The binder covers a largely helical surface of a MarR family protein, where nonpolar side chains lie among polar and charged ones and a stretch of loop adjoins the helices. All structures and outcomes described here are computed predictions, and none has been measured.

Target sequence: MLIQSHLAMAQLYRLGLSKAAYDVLSAMAEVQHPGGEVNASQAELAASVGLSKNRTSIAVNQLVERHVVLRPEGRYRSYKIHPLFAGYTTVEELESGITSALCAIQAGDLPEPSVPAAPAPARHLAAVPSRQTA

Starting design, a 74-residue minibinder: DEDEKKFMKLARRVLKRKGYSDEEIEALAKDPEGRVVMLLKVFFSNLFGELTEEEKEEMREKFKKEAEKRARRQ

Modelled complex:
Amino acid sequence: MLIQSHLAMAQLYRLGLSKAAYDVLSAMAEVQHPGGEVNASQAELAASVGLSKNRTSIAVNQLVERHVVLRPEGRYRSYKIHPLFAGYTTVEELESGITSALCAIQAGDLPEPSVPAAPAPARHLAAVPSRQTA
Amino acid sequence: DEDEKKFMKLARRVLKRKGYSDEEIEALAKDPEGRVVMLLKVFFSNLFGELTEEEKEEMREKFKKEAEKRARRQ
């Protein structure tokens, strides 16, 4: 049984994830090893959540784009849930994993979760507001 | 520990701004799990643009020093 940060999980809604992305993340979290390593293909994830392969691929790409899930370089069928959202065996391991992740983010060794740009108010159809002003 | 004191001062300011009472903040500070809550509240406040520029620098300095301590122990 793994434990995860309730606080970090509660922030996921602010990252603009689709329902499909949430479903895929949940499937990953179910089978993760401590620290977030996931050994599952997209086909296995798709079957688990009842989505087409195409919709699953789009969902996985969103998770990676937002840095909720990391794709280790050079490995097939391998994902890593960002350490802030990963499951751990003990409270001590959770605390250490979170603290190490925050330090790694600050050092530039781990990407931070990516916040989507807010939609421009009322002006998004007019194209370009000028940023400068006097 | 001066780094810890600086971070706790920042975290208390952030949590008070979010409506936590002094009693709630002290309870968090005494509990190892509560310390992680405080770290995360500060981090996500920064991520979502809720810290001042001075507070962002305070947070960055804390984690930079912690990273340096971890590197020296290796």

Binder helix 3 lies across target residues from Leu7 to Leu15 and from Leu84 to Val115, while binder helix 4 meets target Ser100, Leu102, Cys103 and Gln106. Every swap is in the binder. Each mutant is made from and compared with the incumbent, the best design so far, which is initially the starting design.

## Mutant 1: position 44

The predicted affinity for p.Phe44Leu is compromised. On binder helix 3, Phe44 rests against target Ala8, Gln11 and Phe85, whereas leucine reaches only Gln11. Binder Phe43 also loses target Pro113. The smaller side chain probably leaves part of the ring's space unfilled, and the swap is dropped.

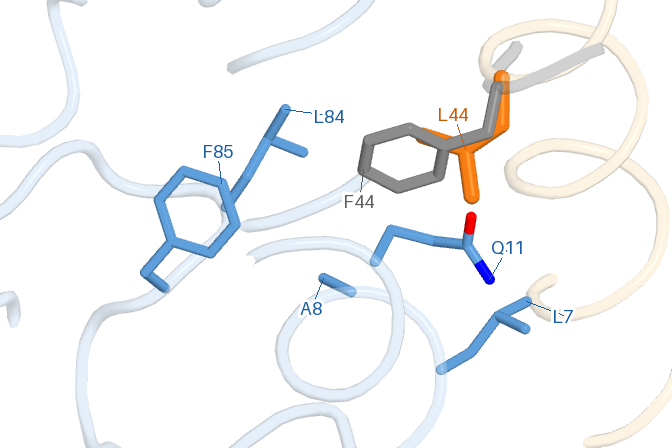
The p.Phe44Leu swap near target Ala8, Gln11 and Phe85, with the old side chain in gray, the new one in orange and target residues in blue. Throughout, dashed lines are the polar contacts of just the one model drawn; a bond that most other predictions lack is treated as absent in the text.

## Mutant 2: position 63

Applied to helix 4, p.Phe63His yields a binder predicted to be about equivalent to the incumbent. Phenylalanine touches target Leu102 and Gln106, while histidine hydrogen bonds to the Gln106 backbone. Among other shifts, binder Phe7 picks up target Leu102, and binder Arg70 loses its hydrogen bond to target Ser100. Gains and losses may cancel, and the incumbent stays.

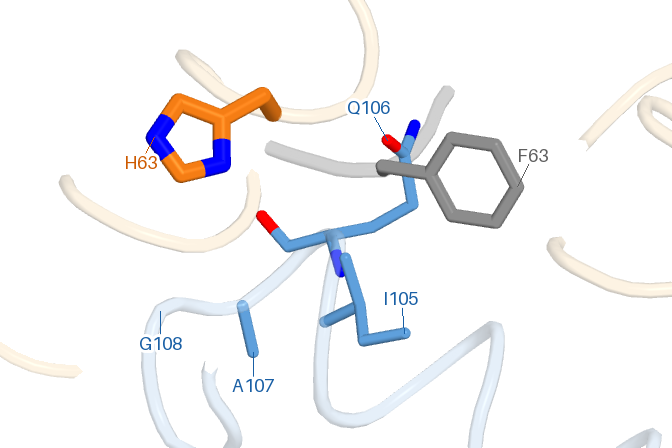
The p.Phe63His swap near target Ile105 and Gln106, with the old binder laid onto the new pose.

## Mutant 3: position 48

Under p.Phe48Val, modelled affinity goes down sharply. Phe48, on binder helix 3, spans target Gln11, Arg14, Leu15 and Val115. Valine keeps only Arg14, and the salt bridge from binder Glu50 to that arginine disappears. Valine appears too short to bridge the target's helix and loop, so Phe48 remains.

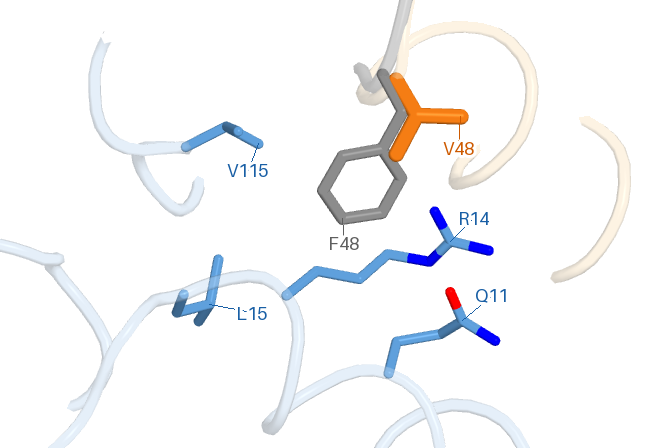
The p.Phe48Val swap beside target Gln11, Arg14, Leu15 and Val115.

## Mutant 4: position 43

Computed affinity is compromised for p.Phe43His. On binder helix 3, Phe43 lies among target Leu84, Leu102, Ile105 and Pro113, of which histidine retains only the leucines. Binder Leu47 loses target Pro113 as well. A smaller, more polar ring seems a poorer match for this nonpolar patch, and it is not kept.

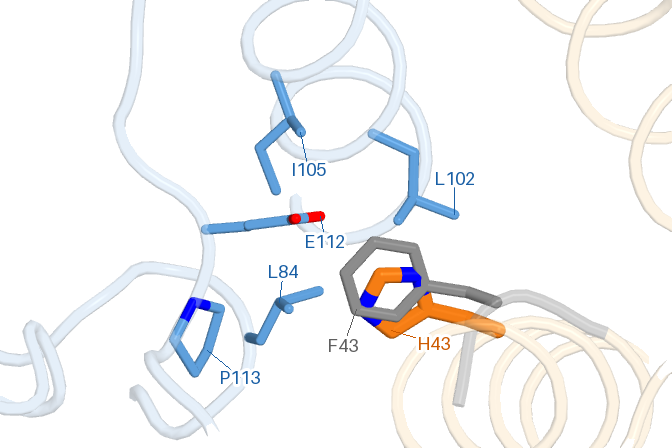
The p.Phe43His swap among target Leu84, Leu102, Ile105 and Pro113.

## Mutant 5: positions 44, 60 and 63

The combination p.Phe44His/p.Arg60Asn/p.Phe63Leu yields a far looser predicted binder. It replaces the ring facing target Ala8, Gln11 and Phe85, along with the helix 4 side chains that meet target Gln106. The mutant cannot be placed reliably on the target, so its new contacts are unknown, and this result alone singles out no swap. The incumbent stands.

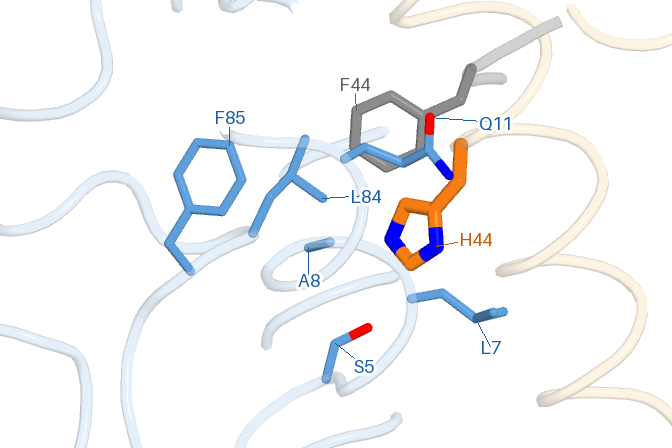
The p.Phe44His swap near target Ala8, Gln11 and Phe85.

## Mutant 6: positions 32, 43 and 47

Under p.Pro32Lys/p.Phe43Trp/p.Leu47Val, expected affinity falls steeply. Along the incumbent's helix 3, Pro32 grazes target Glu95, Phe43 occupies the patch around target Leu84, and Leu47 lines target Glu112, Pro113 and Val115. A bulkier ring beside a shortened side chain could spoil the fit, but no dependable arrangement of the complex emerges to test this. All three swaps are dropped.

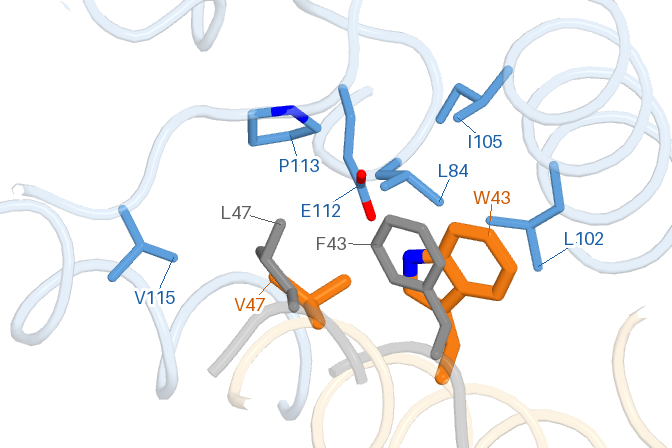
The p.Phe43Trp/p.Leu47Val swaps near target Leu84, Leu102, Pro113 and Val115.

## Mutant 7: positions 40, 43 and 70

Predicted affinity for p.Leu40Arg/p.Phe43Tyr/p.Arg70Ser is severely compromised. The swaps put a charge where binder Leu40 meets target Leu7 and Ile98, add a hydroxyl to the ring at 43, and shorten the side chain that hydrogen bonds to target Ser100. The mutant's placement is uncertain and the effects cannot be separated. None of the swaps is carried forward from this mutant.

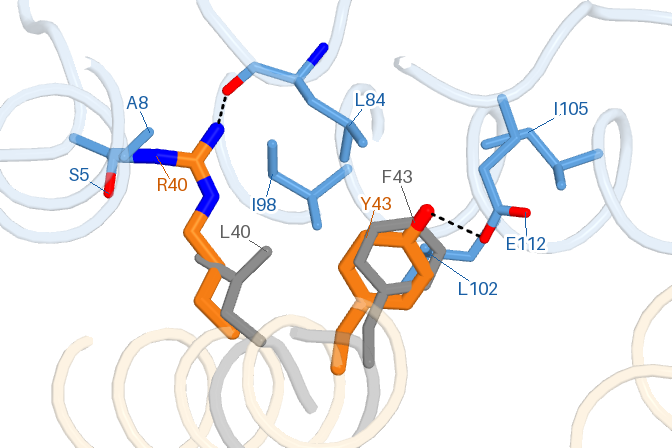
The p.Leu40Arg/p.Phe43Tyr swaps near target Leu84, Ile98, Leu102 and Glu112.

## Mutant 8: positions 44, 50 and 66

Applied together, p.Phe44Gln/p.Glu50Tyr/p.Glu66Leu yield a much looser binder in the model. They remove the ring against target Phe85 and the charge paired with target Arg14, and alter a helix 4 contact with target Cys103. With no trustworthy bound structure, any of these may contribute, and the incumbent is retained.

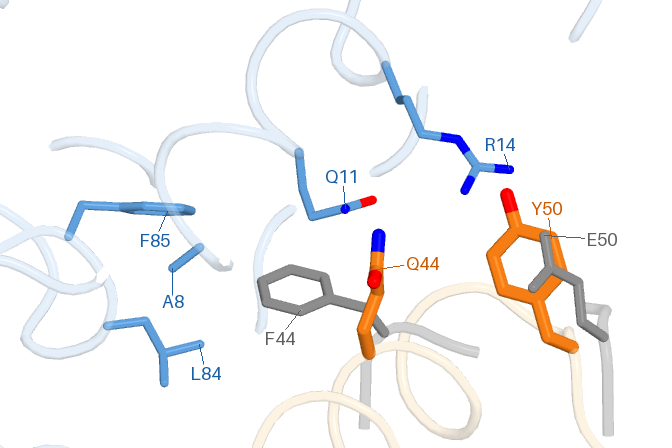
The p.Phe44Gln/p.Glu50Tyr swaps near target Gln11, Arg14 and Phe85, with the mutant laid onto the earlier design's pose.

## Mutant 9: position 50

Under p.Glu50Arg, predicted affinity holds roughly steady. Glu50, in a binder loop, forms a salt bridge with target Arg14, and the swap puts like charges close together instead. Elsewhere, binder Glu33, Glu66 and Arg70 gain contacts with target Glu95, Thr99 and Ser100, respectively. The bridge may be worth little, or these gains may offset its loss. Glu50 stays.

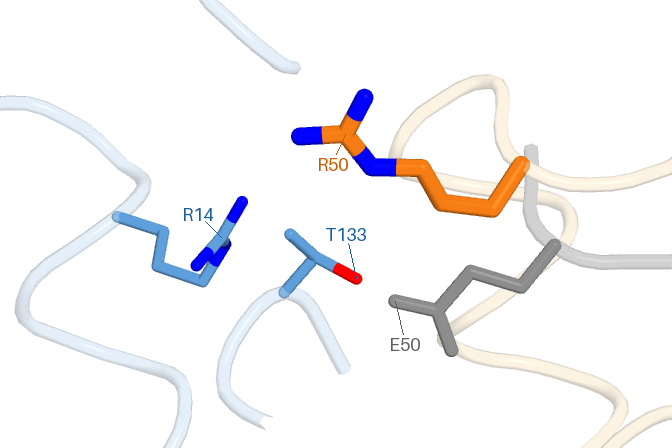
The p.Glu50Arg swap with target Arg14 and Thr133.

## Mutant 10: positions 41, 44 and 60

Modelled affinity for p.Lys41Arg/p.Phe44Gln/p.Arg60Glu is heavily compromised. In the incumbent, Lys41 touches target Leu7 and Arg60 touches target Gln106, but the mutant's contacts cannot be assigned with confidence. It shares glutamine at 44 with mutant 8, which casts suspicion on that swap without isolating it. The set is discarded.

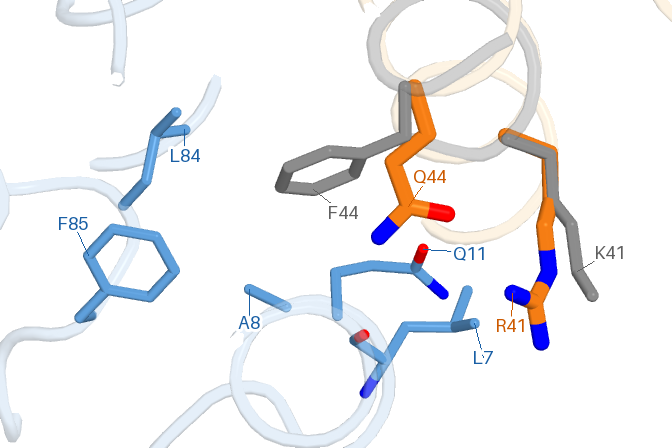
The p.Lys41Arg/p.Phe44Gln swaps near target Leu7, Gln11 and Phe85, with the mutant laid onto the earlier design's pose.

## Mutant 11: position 44

On its own, p.Phe44His yields a far looser predicted binder, with no well-defined position on the target. The site formed by target Ala8, Gln11 and Phe85 apparently needs nonpolar bulk, since a polar ring costs more than leucine does. This swap could by itself account for mutant 5, and Phe44 is retained.

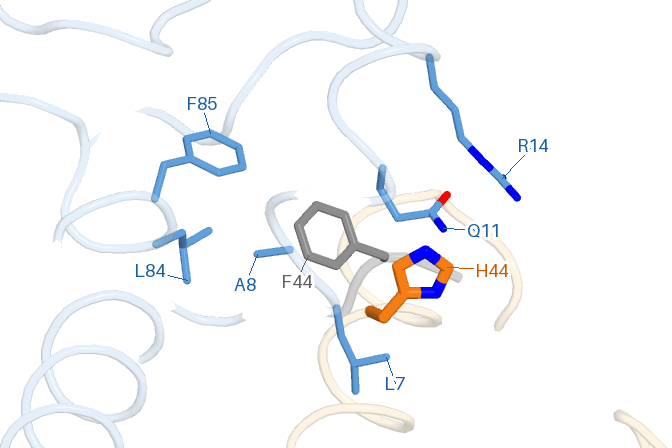
The p.Phe44His swap among target Leu7, Ala8, Gln11 and Phe85.

## Mutant 12: positions 36, 47 and 67

Under p.Val36Ile/p.Leu47Arg/p.Ala67Met, computed affinity drops greatly. Binder Val36 originally meets target Glu95 and Ile98, and binder Ala67 meets target Cys103. Arginine at 47 may suit target Pro113 and Val115 poorly, or the larger residues at 36 and 67 may crowd the interface. The modelled complex is too uncertain to decide, and the incumbent stays.

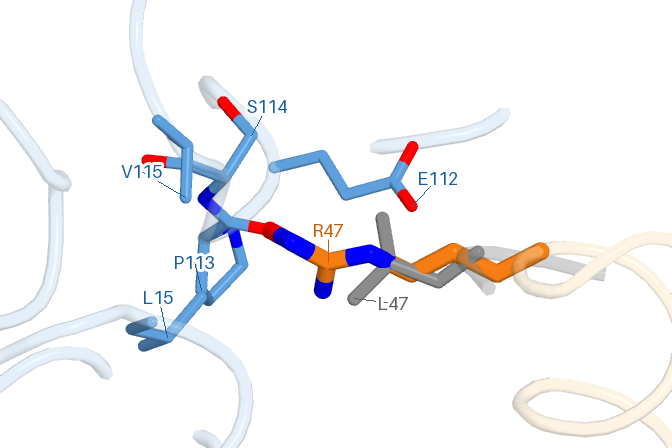
The p.Leu47Arg swap beside target Glu112, Pro113 and Val115.

## Mutant 13: position 40

Expected affinity for p.Leu40Arg is severely compromised. Leu40, on binder helix 3, contacts target Leu7 and Ile98, and arginine keeps only Leu7. Binder Val36, Phe43 and Phe63 also lose target Ile98, Ile105 and Gln106, respectively. A charge in this nonpolar setting seems to unsettle both helices, and could be enough to explain mutant 7. The swap is dropped.

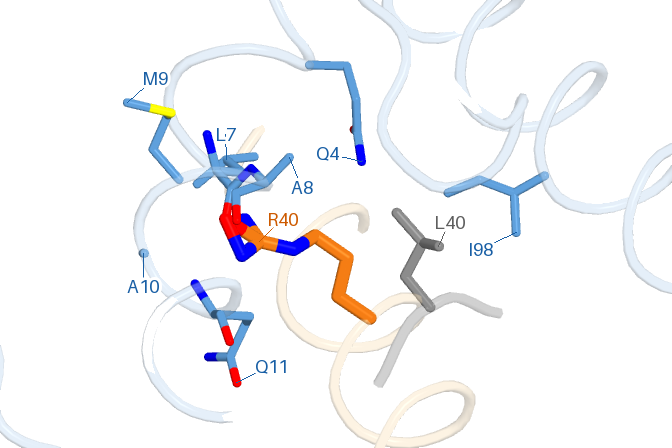
The p.Leu40Arg swap near target Leu7, Ala8 and Ile98.

## Mutant 14: positions 31, 37 and 43

Applied to the incumbent, p.Asp31Thr/p.Val37Phe/p.Phe43Tyr yields a tighter predicted binder. Binder loop residue 31 has no lasting target contact in either form, and Phe37 meets target Leu7 as valine did. Binder Tyr43 gives up target Pro113 but keeps Leu84, Leu102 and Ile105, and adds a hydrogen bond to Glu112. Preserving the nonpolar ring while reaching a polar partner plausibly helps, although no swap is isolated. This mutant becomes the incumbent.

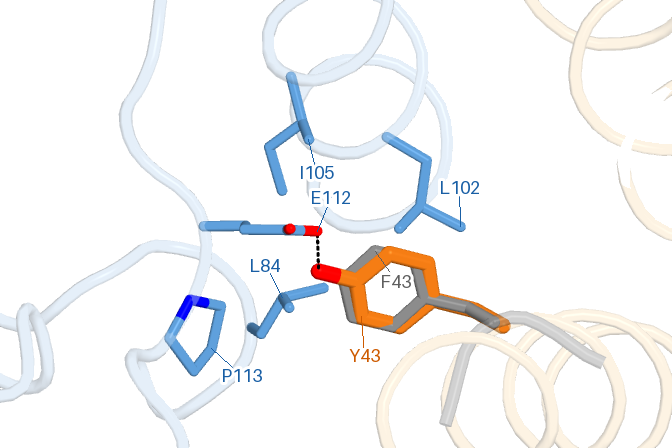
The p.Phe43Tyr swap among target Leu84, Leu102, Ile105 and Glu112.

## Mutant 15: position 67

Under p.Ala67Gly, predicted affinity goes up. Ala67, on binder helix 4, sits against target Cys103, which glycine only brushes. The contacts do not explain the gain, and glycine usually makes a helix less stable. The swap joins the incumbent.

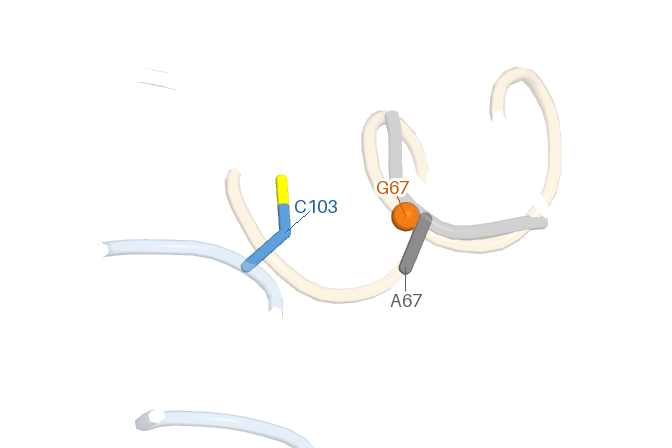
The p.Ala67Gly swap opposite target Cys103.

## Mutant 16: positions 24, 40 and 48

Computed affinity for p.Glu24Asp/p.Leu40Phe/p.Phe48Thr is greatly compromised. Residue 24, on binder helix 2, makes no persistent target contact before or after. Binder Phe40 adds target Ser5, Ala8 and Leu84 to the leucine's contacts, while binder Thr48 retains only target Arg14. The resemblance to mutant 3 points to the lost ring at 48, though crowding at 40 remains possible. The swaps are not kept.

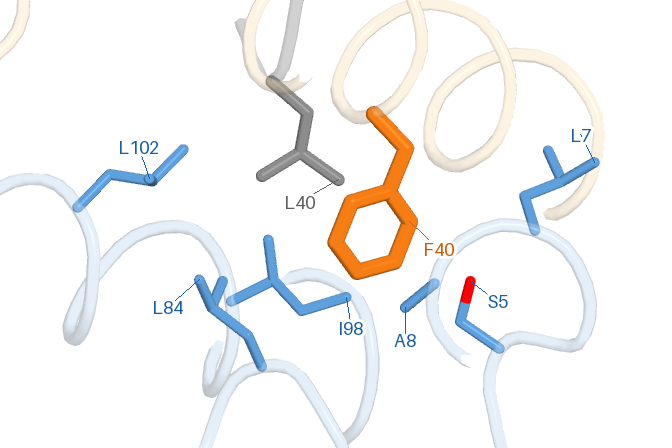
The p.Leu40Phe swap among target Ser5, Leu7, Ala8, Leu84 and Ile98.

## Mutant 17: position 41

Applied to helix 3, p.Lys41Ser yields a tighter binder in the model. Lysine leans on target Leu7, which serine scarcely reaches. Meanwhile, binder Leu40 gains target Leu102, and binder Arg70 gains a hydrogen bond to target Ser96. The benefit may be indirect, with the shorter side chain letting the helices settle differently. The swap is carried forward.

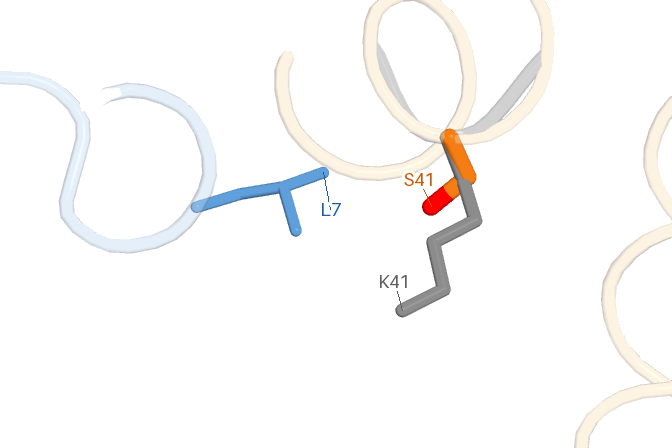
The p.Lys41Ser swap beside target Leu7.

## The resulting design

Mutant 17 is the best design overall and carries p.Asp31Thr/p.Val37Phe/p.Lys41Ser/p.Phe43Tyr/p.Ala67Gly. It is predicted to bind far better than the starting design, and its interface is modelled with confidence. That interface also includes a salt bridge from binder Arg35 to target Glu95.

Final sequence: DEDEKKFMKLARRVLKRKGYSDEEIEALAKTPEGRVFMLLSVYFSNLFGELTEEEKEEMREKFKKEGEKRARRQ

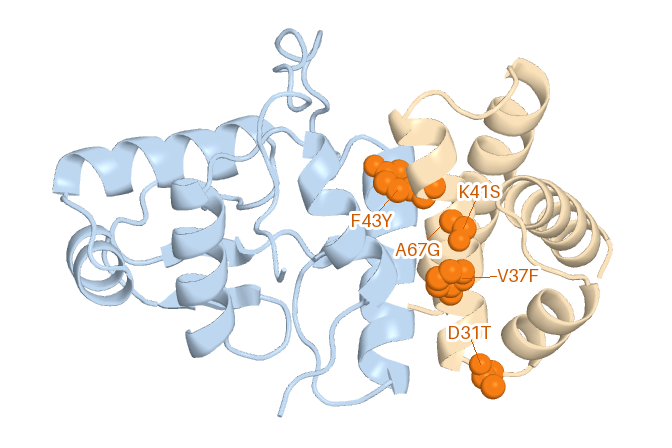
The whole final complex, with the target in pale blue, the binder in pale orange and the side chains that differ from the start as orange spheres.

## What this target wants from a binder

The predictions favor a nonpolar face on binder helix 3, built on positions 40, 43, 44 and 48. Leucine suits 40, against target Leu7, Ile98 and Leu102. Phenylalanine suits both 44, by target Ala8 and Phe85, and 48, where it reaches from target Leu15 to Val115. Position 43 takes phenylalanine or tyrosine, the latter hydrogen bonding to target Glu112, although its gain appears only alongside other swaps. Binder Leu47 covers the target loop, and binder Phe63 and Arg70 add support from helix 4, but none of these is shown to be essential.

Small residues are favored at binder positions 41 and 67, while the charge at 50 can be reversed with little predicted effect. The changes to avoid are arginine at 40, histidine at 43, and smaller or more polar replacements for the rings at 44 and 48.